Researcher: How does a small helical binder cover leucines and valines on a surface that also carries charged side chains? That is the problem at this site on the von Hippel-Lindau disease tumor suppressor.

The target sequence: MEAEKPQPVLRSVNSCEPSQVIFCNRSPRVVLPVWLSFDGQPLPYPTLPPGTGRHIQSYRGHLWLFRDAGTYDGLLVNQTELFVPSLNVDGQPIFANITLPVYTLKERCLQVVRSLVKPEDYRRLDIARSLYEDLEDHPNVRKDLERLTQEHIENQQMADETEGFNLPS

The starting 82-residue minibinder: GRERLVRMARDALRREGYDYSDDEISRRVDAALDFGRRLGWNSEEDLARLVMAVVLLAAFASDSKNKDEAVRRFDDLIEALR

Predicted complex (target, then binder):
């Protein structure tokens, strides 16, 4: 008995329509492209060194996100978290410009400590207990996908409520 | 040196709204320096980075700023999916 599983909200749609894309790493990080499969699984692709570009063939409606390859720190693509190739117009590729987000100062400090201190040594730091938990709560793609999925569901529910036949204000 | 780190830490903490005494700042800087040296860090740059990050983290109470950033980026994402 193989029950049909519901499709995850955040997944690539299999359009079979090619889209030429250039990944442009405009960050100081080594970038890990991550493709969200047709069943919503994050699959890693070859990394991009800082300042490099790579031409790829993707497809319309596919879903990509980008991480620091060593830390999984979140990165932006075209000023947002997810990239969805569209149809090429006039034979022009779609640019996926990958940049650093504006991290909070706290998150940046956590990144710095993680880069200099091994996880087994975090608890040797003379800092508050809650900060050990923050250090151990490393960036994680699946955690972010769960957050983005919930945010999408909530925004869809709000859009459905405002798209009804009742339109005052 | 150490005196420069104490001055930098005081300035950074005041910028974030924390007004600790010089004695407390010195204590936190010294503790972080001792930790970095025990781990074997010899680079003055890496020690300074570690000290500043640890001192600032010790002052922080929450990460609510990170949550606000995530919400704004999600709104941009919803627009892009259309």
């Amino acid at each position: 008995m193989e029950a049909e599983k519901p499709q995850p909200v955040l997944r690539s749609v299999n359009s079979c329509e090619p889209s030429q894309v250039i990944f442009c790493n405009r960050s100081p990080r080594v970038v890990l492209p991550v493709w969200l499969s047709f069943d919503g699984q994050p699959l890693p692709y070859p990394t991009l060194p800082p300042g490099t570009g790579r031409h790829i063939q993707s497809y319309r409606g596919h879903l990509w996100l980008f991480r620091d390859a060593g830390t999984y720190d979140g990165l932006l693509v075209n000023q947002t978290e997810l990239f969805v190739p569209s149809l090429n117009v006039d034979g022009q590729p779609i640019f996926a410009n990958i940049t650093l987000p504006v991290y909070t100062l706290k998150e940046r400090c956590l990144q710095v400590v993680r880069s200099l201190v091994k996880p087994e040594d975090y608890r040797r730091l003379d800092i508050a207990r809650s900060l050990y938990e923050d250090l151990e709560d490393h960036p994680n793609v699946r955690k972010d996908l769960e957050r983005l999925t919930q945010e999408h569901i909530e925004n869809q529910q709000m859009a459905d409520e405002t798209e009804g036949f009742n339109l005052p204000s | 040196g150490r005196e420069r780190l104490v001055r930098m830490a005081r300035d950074a903490l005041r910028r974030e709204g924390y007004d600790y005494s010089d004695d407390e700042i010195s204590r936190r800087v010294d503790a972080a320096l001792d930790f970095g040296r025990r781990l074997g860090w010899n680079s003055e740059e890496d020690l300074a980075r570690l000290v500043m990050a640890v001192v600032l983290l010790a002052a922080f109470a929450s990460d609510s700023k990170n949550k606000d950033e995530a919400v704004r980026r999600f709104d941009d994402l919803i627009e892009a999916l259309r």

Modeller: All structures and binding changes here are computed predictions, not observations. Each round compares a binder substitution with the best design so far, the reference.

Researcher: Binder L39, in helix 2, rests against target V117 and D121. Can L39M be regarded as beneficial for predicted binding?

Modeller: Yes, and it becomes the reference. Methionine keeps only the D121 contact, and the pose shifts: binder W41 gains target V117 but loses its hydrogen bond to the target's L116 backbone. The benefit may come from this resettling.

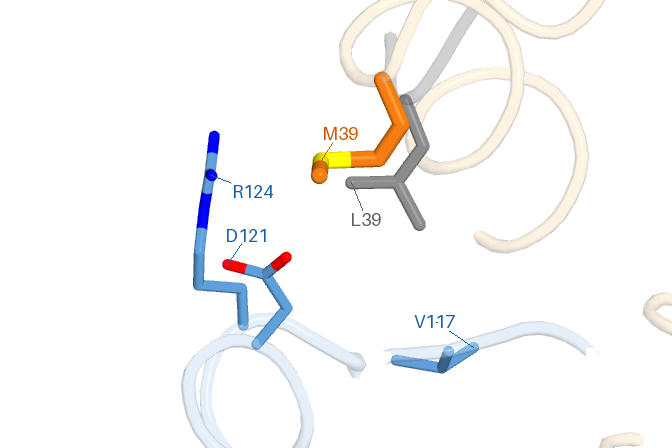
L39M is shown with the old side chain gray, the new one orange, and target V117, D121 and R124 blue. Dashes in these pictures mark polar contacts in a single prediction; the discussion ignores those that don't recur across predictions.

Researcher: Binder V54, in helix 3, grazes target V113, L125 and I127. Does V54R retain, exceed or fall short of the reference's modelled binding?

Modeller: It falls far short. Arginine meets target I127, and binder L56 gains target L105, but putting a charge among hydrophobic side chains probably costs much more.

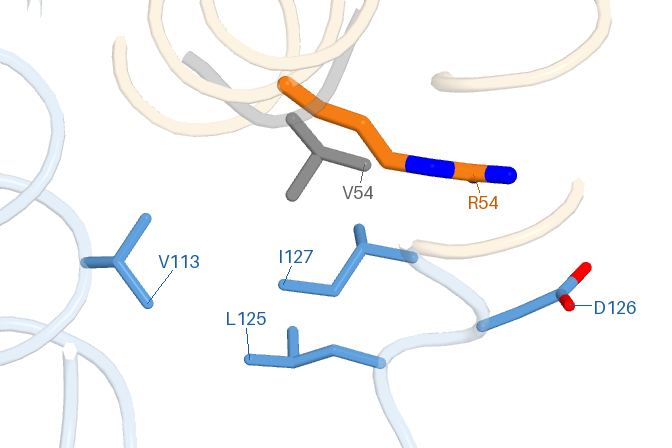
V54R is shown with target V113, L125, D126 and I127.

Researcher: The binder's loop residue W41 lies against target L116 and V117. Is W41I predicted to outperform the reference?

Modeller: Yes, and it is carried forward with L39M. Isoleucine only brushes target L116, so the contacts do not explain the gain.

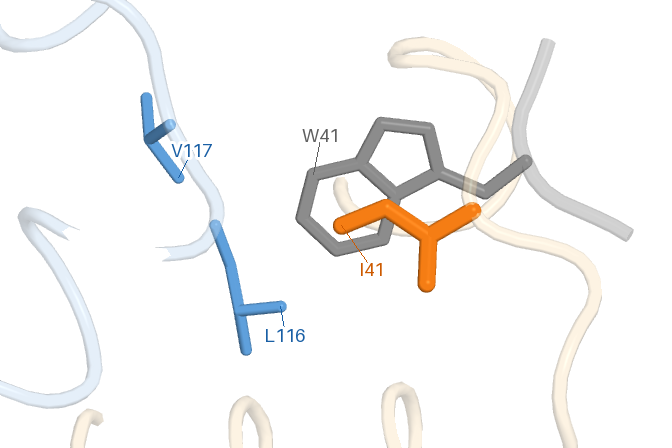
W41I is shown with target L116 and V117.

Researcher: D68, in a binder loop, skims target T104. Can D68E be expected to benefit engagement?

Modeller: No, it is inconsequential and is not kept. The longer side chain settles against T104, apparently adding little.

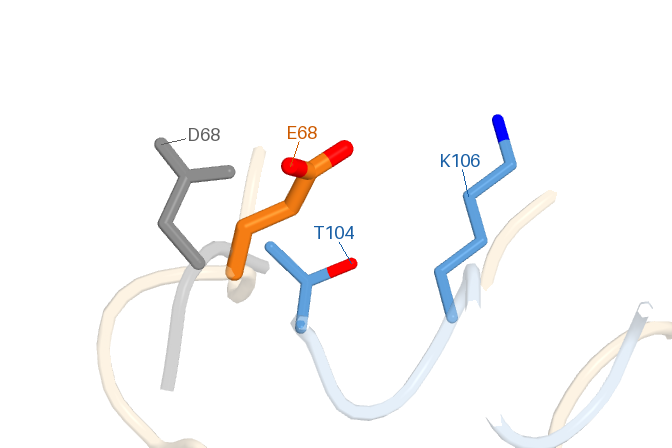
D68E is shown with target T104 and K106.

Researcher: Binder F60, in helix 3, contacts target L105 and K106. Does F60W match, exceed or fall short of the reference?

Modeller: Its predicted binding falls far short. Tryptophan keeps K106 but loses L105, and new contacts elsewhere, with target T104, K106 and R124, do not compensate. The larger ring may disturb how the helix sits.

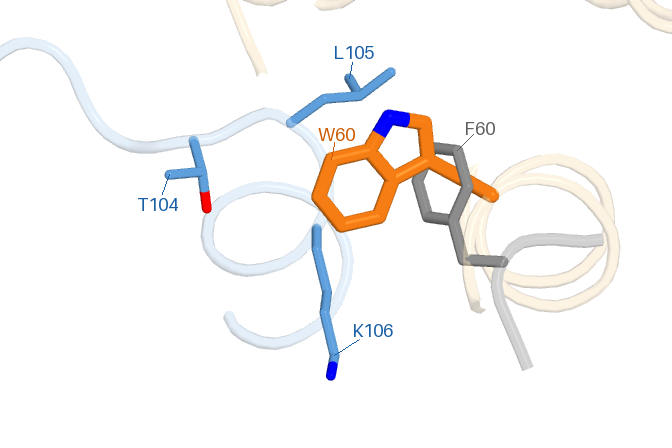
F60W is shown with target T104, L105 and K106.

Researcher: The binder's loop residue N66 just reaches target K106. Does N66R outperform the reference in computed binding?

Modeller: No, they perform alike. Arginine finds no lasting partner on the target, suggesting that this position contributes little.

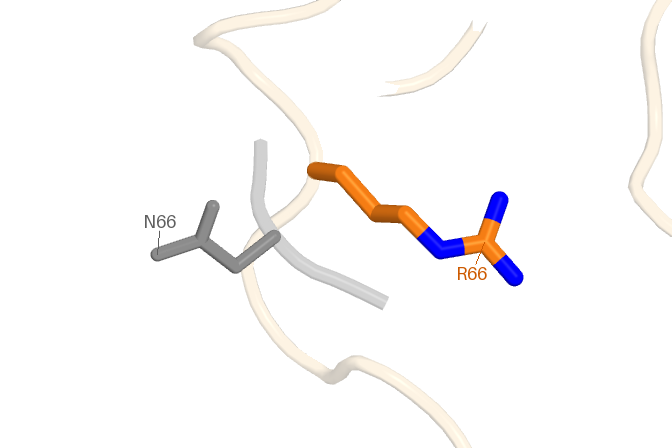
N66R is shown with the old binder laid onto the new pose and no target residue near enough to draw.

Researcher: Binder L50, in helix 3, sits against target L116. Is L50Y predicted to be beneficial?

Modeller: No, it is detrimental. Tyrosine reaches target V117 and L125 instead, while binder F35 loses target V117 and binder F74 loses target C109. The ring seems to displace useful packing.

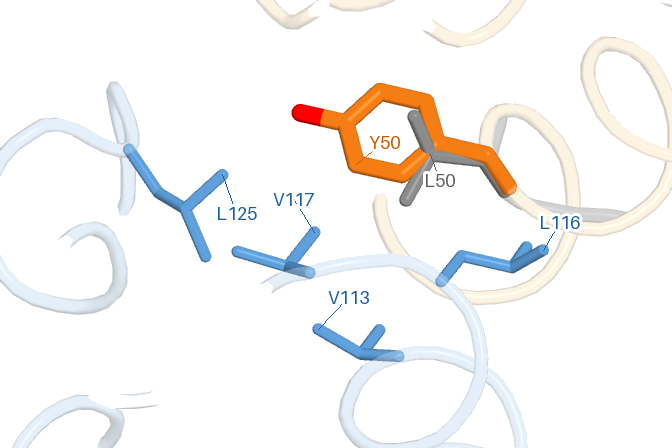
L50Y is shown with target V113, L116, V117 and L125.

Researcher: Binder D75, in helix 4, forms a salt bridge with target R108. Does D75G retain, raise or lower modelled binding?

Modeller: It retains it, so the reference stands. Glycine has no stable target contact. The bridge may be worth little overall, as often happens when water competes for both charges.

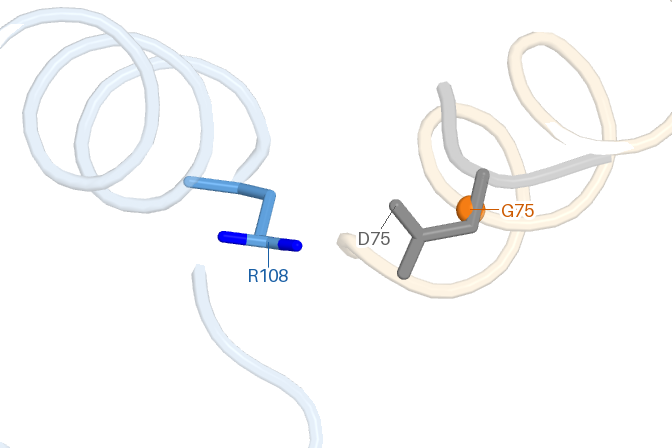
D75G is shown with target R108.

Researcher: Binder D46, in helix 3, leans on target L116. Is D46N expected to outperform the reference?

Modeller: No, they come out level. Asparagine keeps that contact, and binder E69 now meets target L105. Touching L116 apparently does not require a charge.

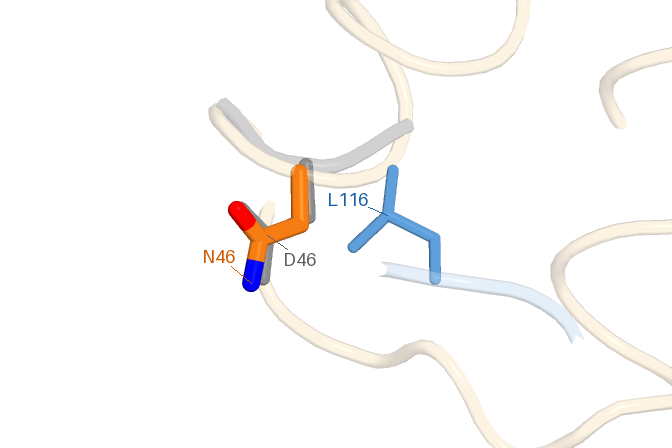
D46N is shown with target L116.

Researcher: In the reference, the binder's loop residue E69 has no consistent target contact. Can E69Q be regarded as beneficial?

Modeller: No, it is predicted to be inconsequential. Its backbone forms a hydrogen bond with that of target L105, perhaps merely replacing bonds to water.

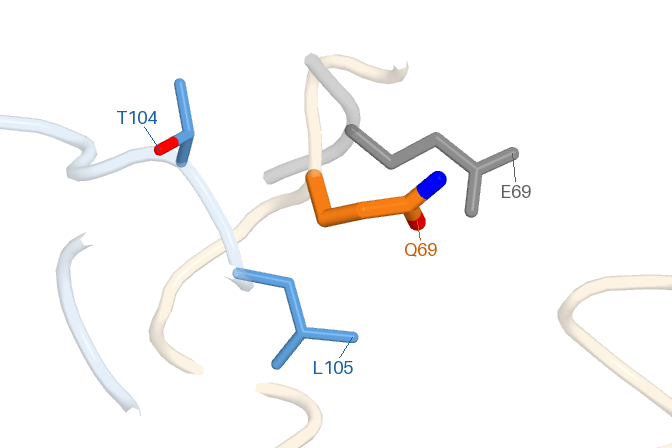
E69Q is shown with target T104 and L105.

Researcher: Binder R49, in helix 3, touches target V112 and sits near another positive charge, target R108. Does R49I retain, exceed or fall short of the reference's computed binding?

Modeller: It falls short. Isoleucine keeps V112 and removes the pairing of like charges, so the contacts leave the loss unexplained.

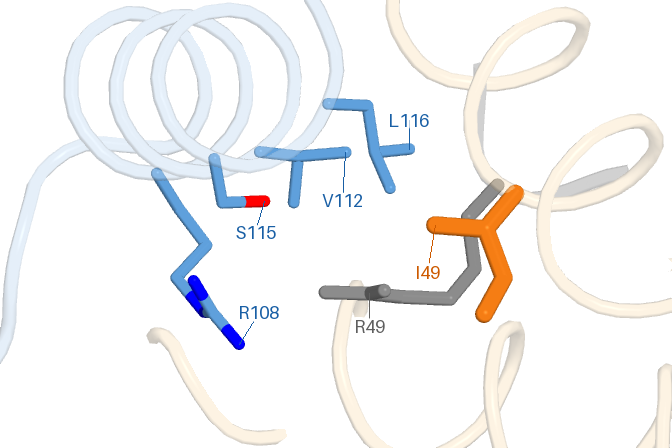
R49I is shown with target R108, V112, S115 and L116.

Researcher: Binder F35, in helix 2, covers target V117, R124 and L125. Does F35W outperform the reference?

Modeller: No, their predicted binding is similar. Tryptophan keeps R124 and L125, loses V117 and adds a hydrogen bond to the R124 backbone, plausibly an even trade.

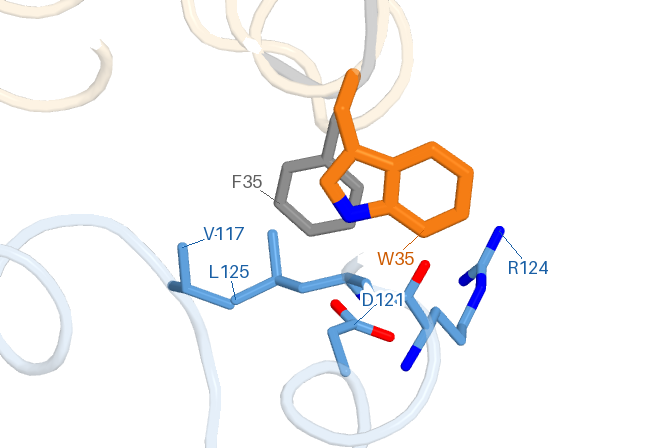
F35W is shown with target V117, D121, R124 and L125.

Researcher: Back at binder D75, with its salt bridge to target R108, can D75N be expected to help engagement?

Modeller: No, it is detrimental. Asparagine makes only glancing contact with R108. Glycine gives up the same bridge without penalty, so that loss alone cannot explain this result.

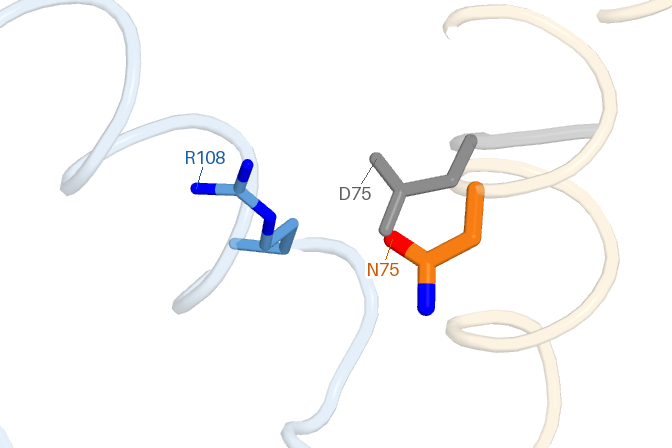
D75N is shown with target R108.

Researcher: Binder L57, in helix 3, nestles among target C109, L110 and L131. Does L57W match, exceed or fall short of the reference's modelled binding?

Modeller: It falls short by a wide margin. Tryptophan loses C109 and spreads across target K106, L110, I127, L131, D134 and L135, hydrogen bonding to D134. Despite touching more, it is probably too bulky for the space leucine fills.

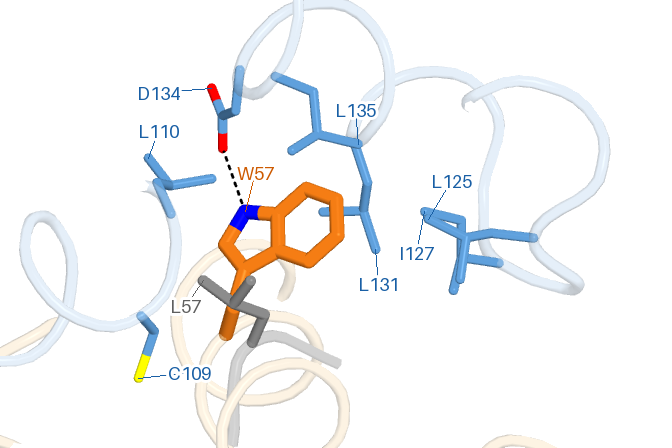
L57W is shown with target C109, L110, L125, I127, L131, D134 and L135.

Researcher: The binder's loop residue A70 lightly touches target V102, Y103 and L105. Is A70E predicted to outperform the reference?

Modeller: No, they perform alike. Glutamate holds no persistent target contact, and its charge presumably stays in water.

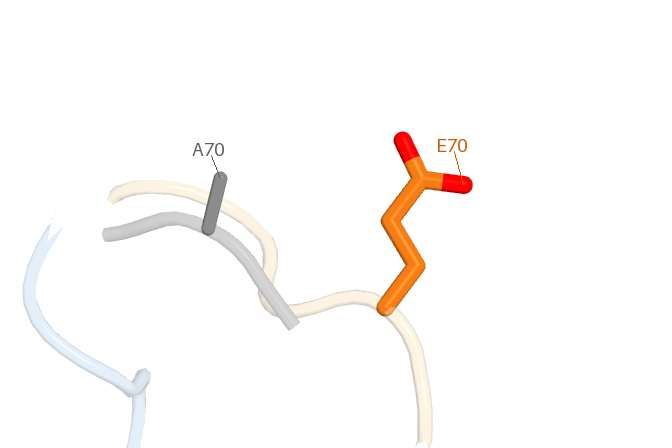
A70E is shown with the old binder overlaid on the new pose and no target residue within drawing range.

Researcher: Returning to binder R49, against target V112 and near target R108, is R49A beneficial for computed binding?

Modeller: No, it makes little difference. Alanine only brushes target V112 and L116, and binder L50 loses its L116 contact. Arginine thus looks dispensable, and isoleucine's penalty may reflect its branching near the backbone.

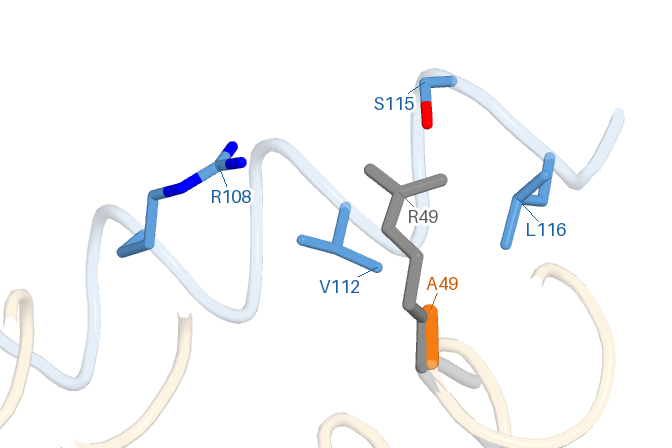
R49A is shown with target R108, V112, S115 and L116.

Researcher: Binder A53, in helix 3, fits against target C109 and V112. Does A53V retain, exceed or fall short of the reference's predicted binding?

Modeller: It falls far short. Valine keeps both contacts and adds target V113, but its extra methyl groups probably wedge the helices apart.

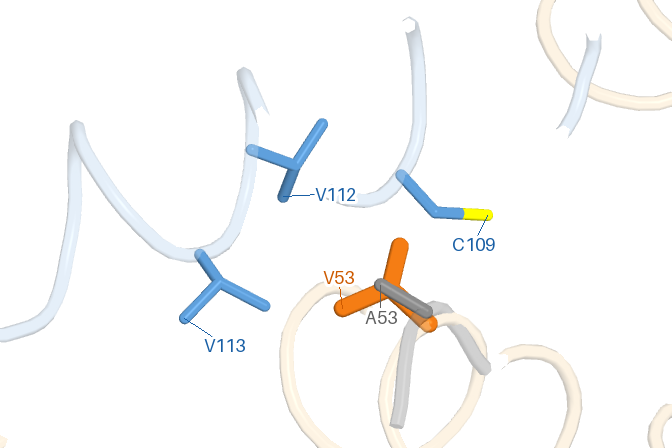
A53V is shown with target C109, V112 and V113.

Researcher: Which design is best overall?

Modeller: L39M+W41I, which has a confidently modelled interface and is predicted to bind far better than the start.

Its sequence: GRERLVRMARDALRREGYDYSDDEISRRVDAALDFGRRMGINSEEDLARLVMAVVLLAAFASDSKNKDEAVRRFDDLIEALR

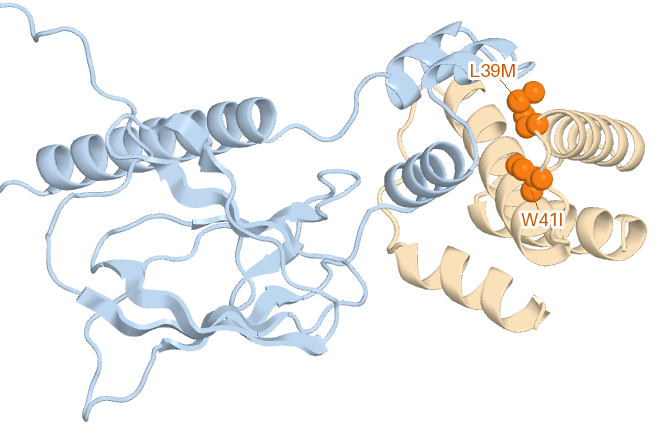
The final complex shows the target in pale blue and the binder in pale orange, with M39 and I41 as orange spheres.

Researcher: What does this target want from a binder?

Modeller: The predictions favor a closely fitted hydrophobic face on binder helix 3: leucine at 50 against target L116, small alanine at 53 against target C109 and V112, leucine at 57 against target C109, L110 and L131, and phenylalanine at 60 against target L105 and K106. Binder E16, L56, V71 and F74 add further packing, though no substitution tests them.

Near target L116 through L125, they favor methionine at binder position 39 and isoleucine at 41, and accept phenylalanine or tryptophan at 35. The binder's loop positions 66, 68, 69 and 70 tolerate the charge changes tried. Position 49 accepts arginine or alanine, and 75 aspartate or glycine.

They disfavor isoleucine at 49, tyrosine at 50 and asparagine at 75. Above all, they argue against arginine at 54 and added bulk at 53, 57 or 60, where fit appears to matter more than extra contacts.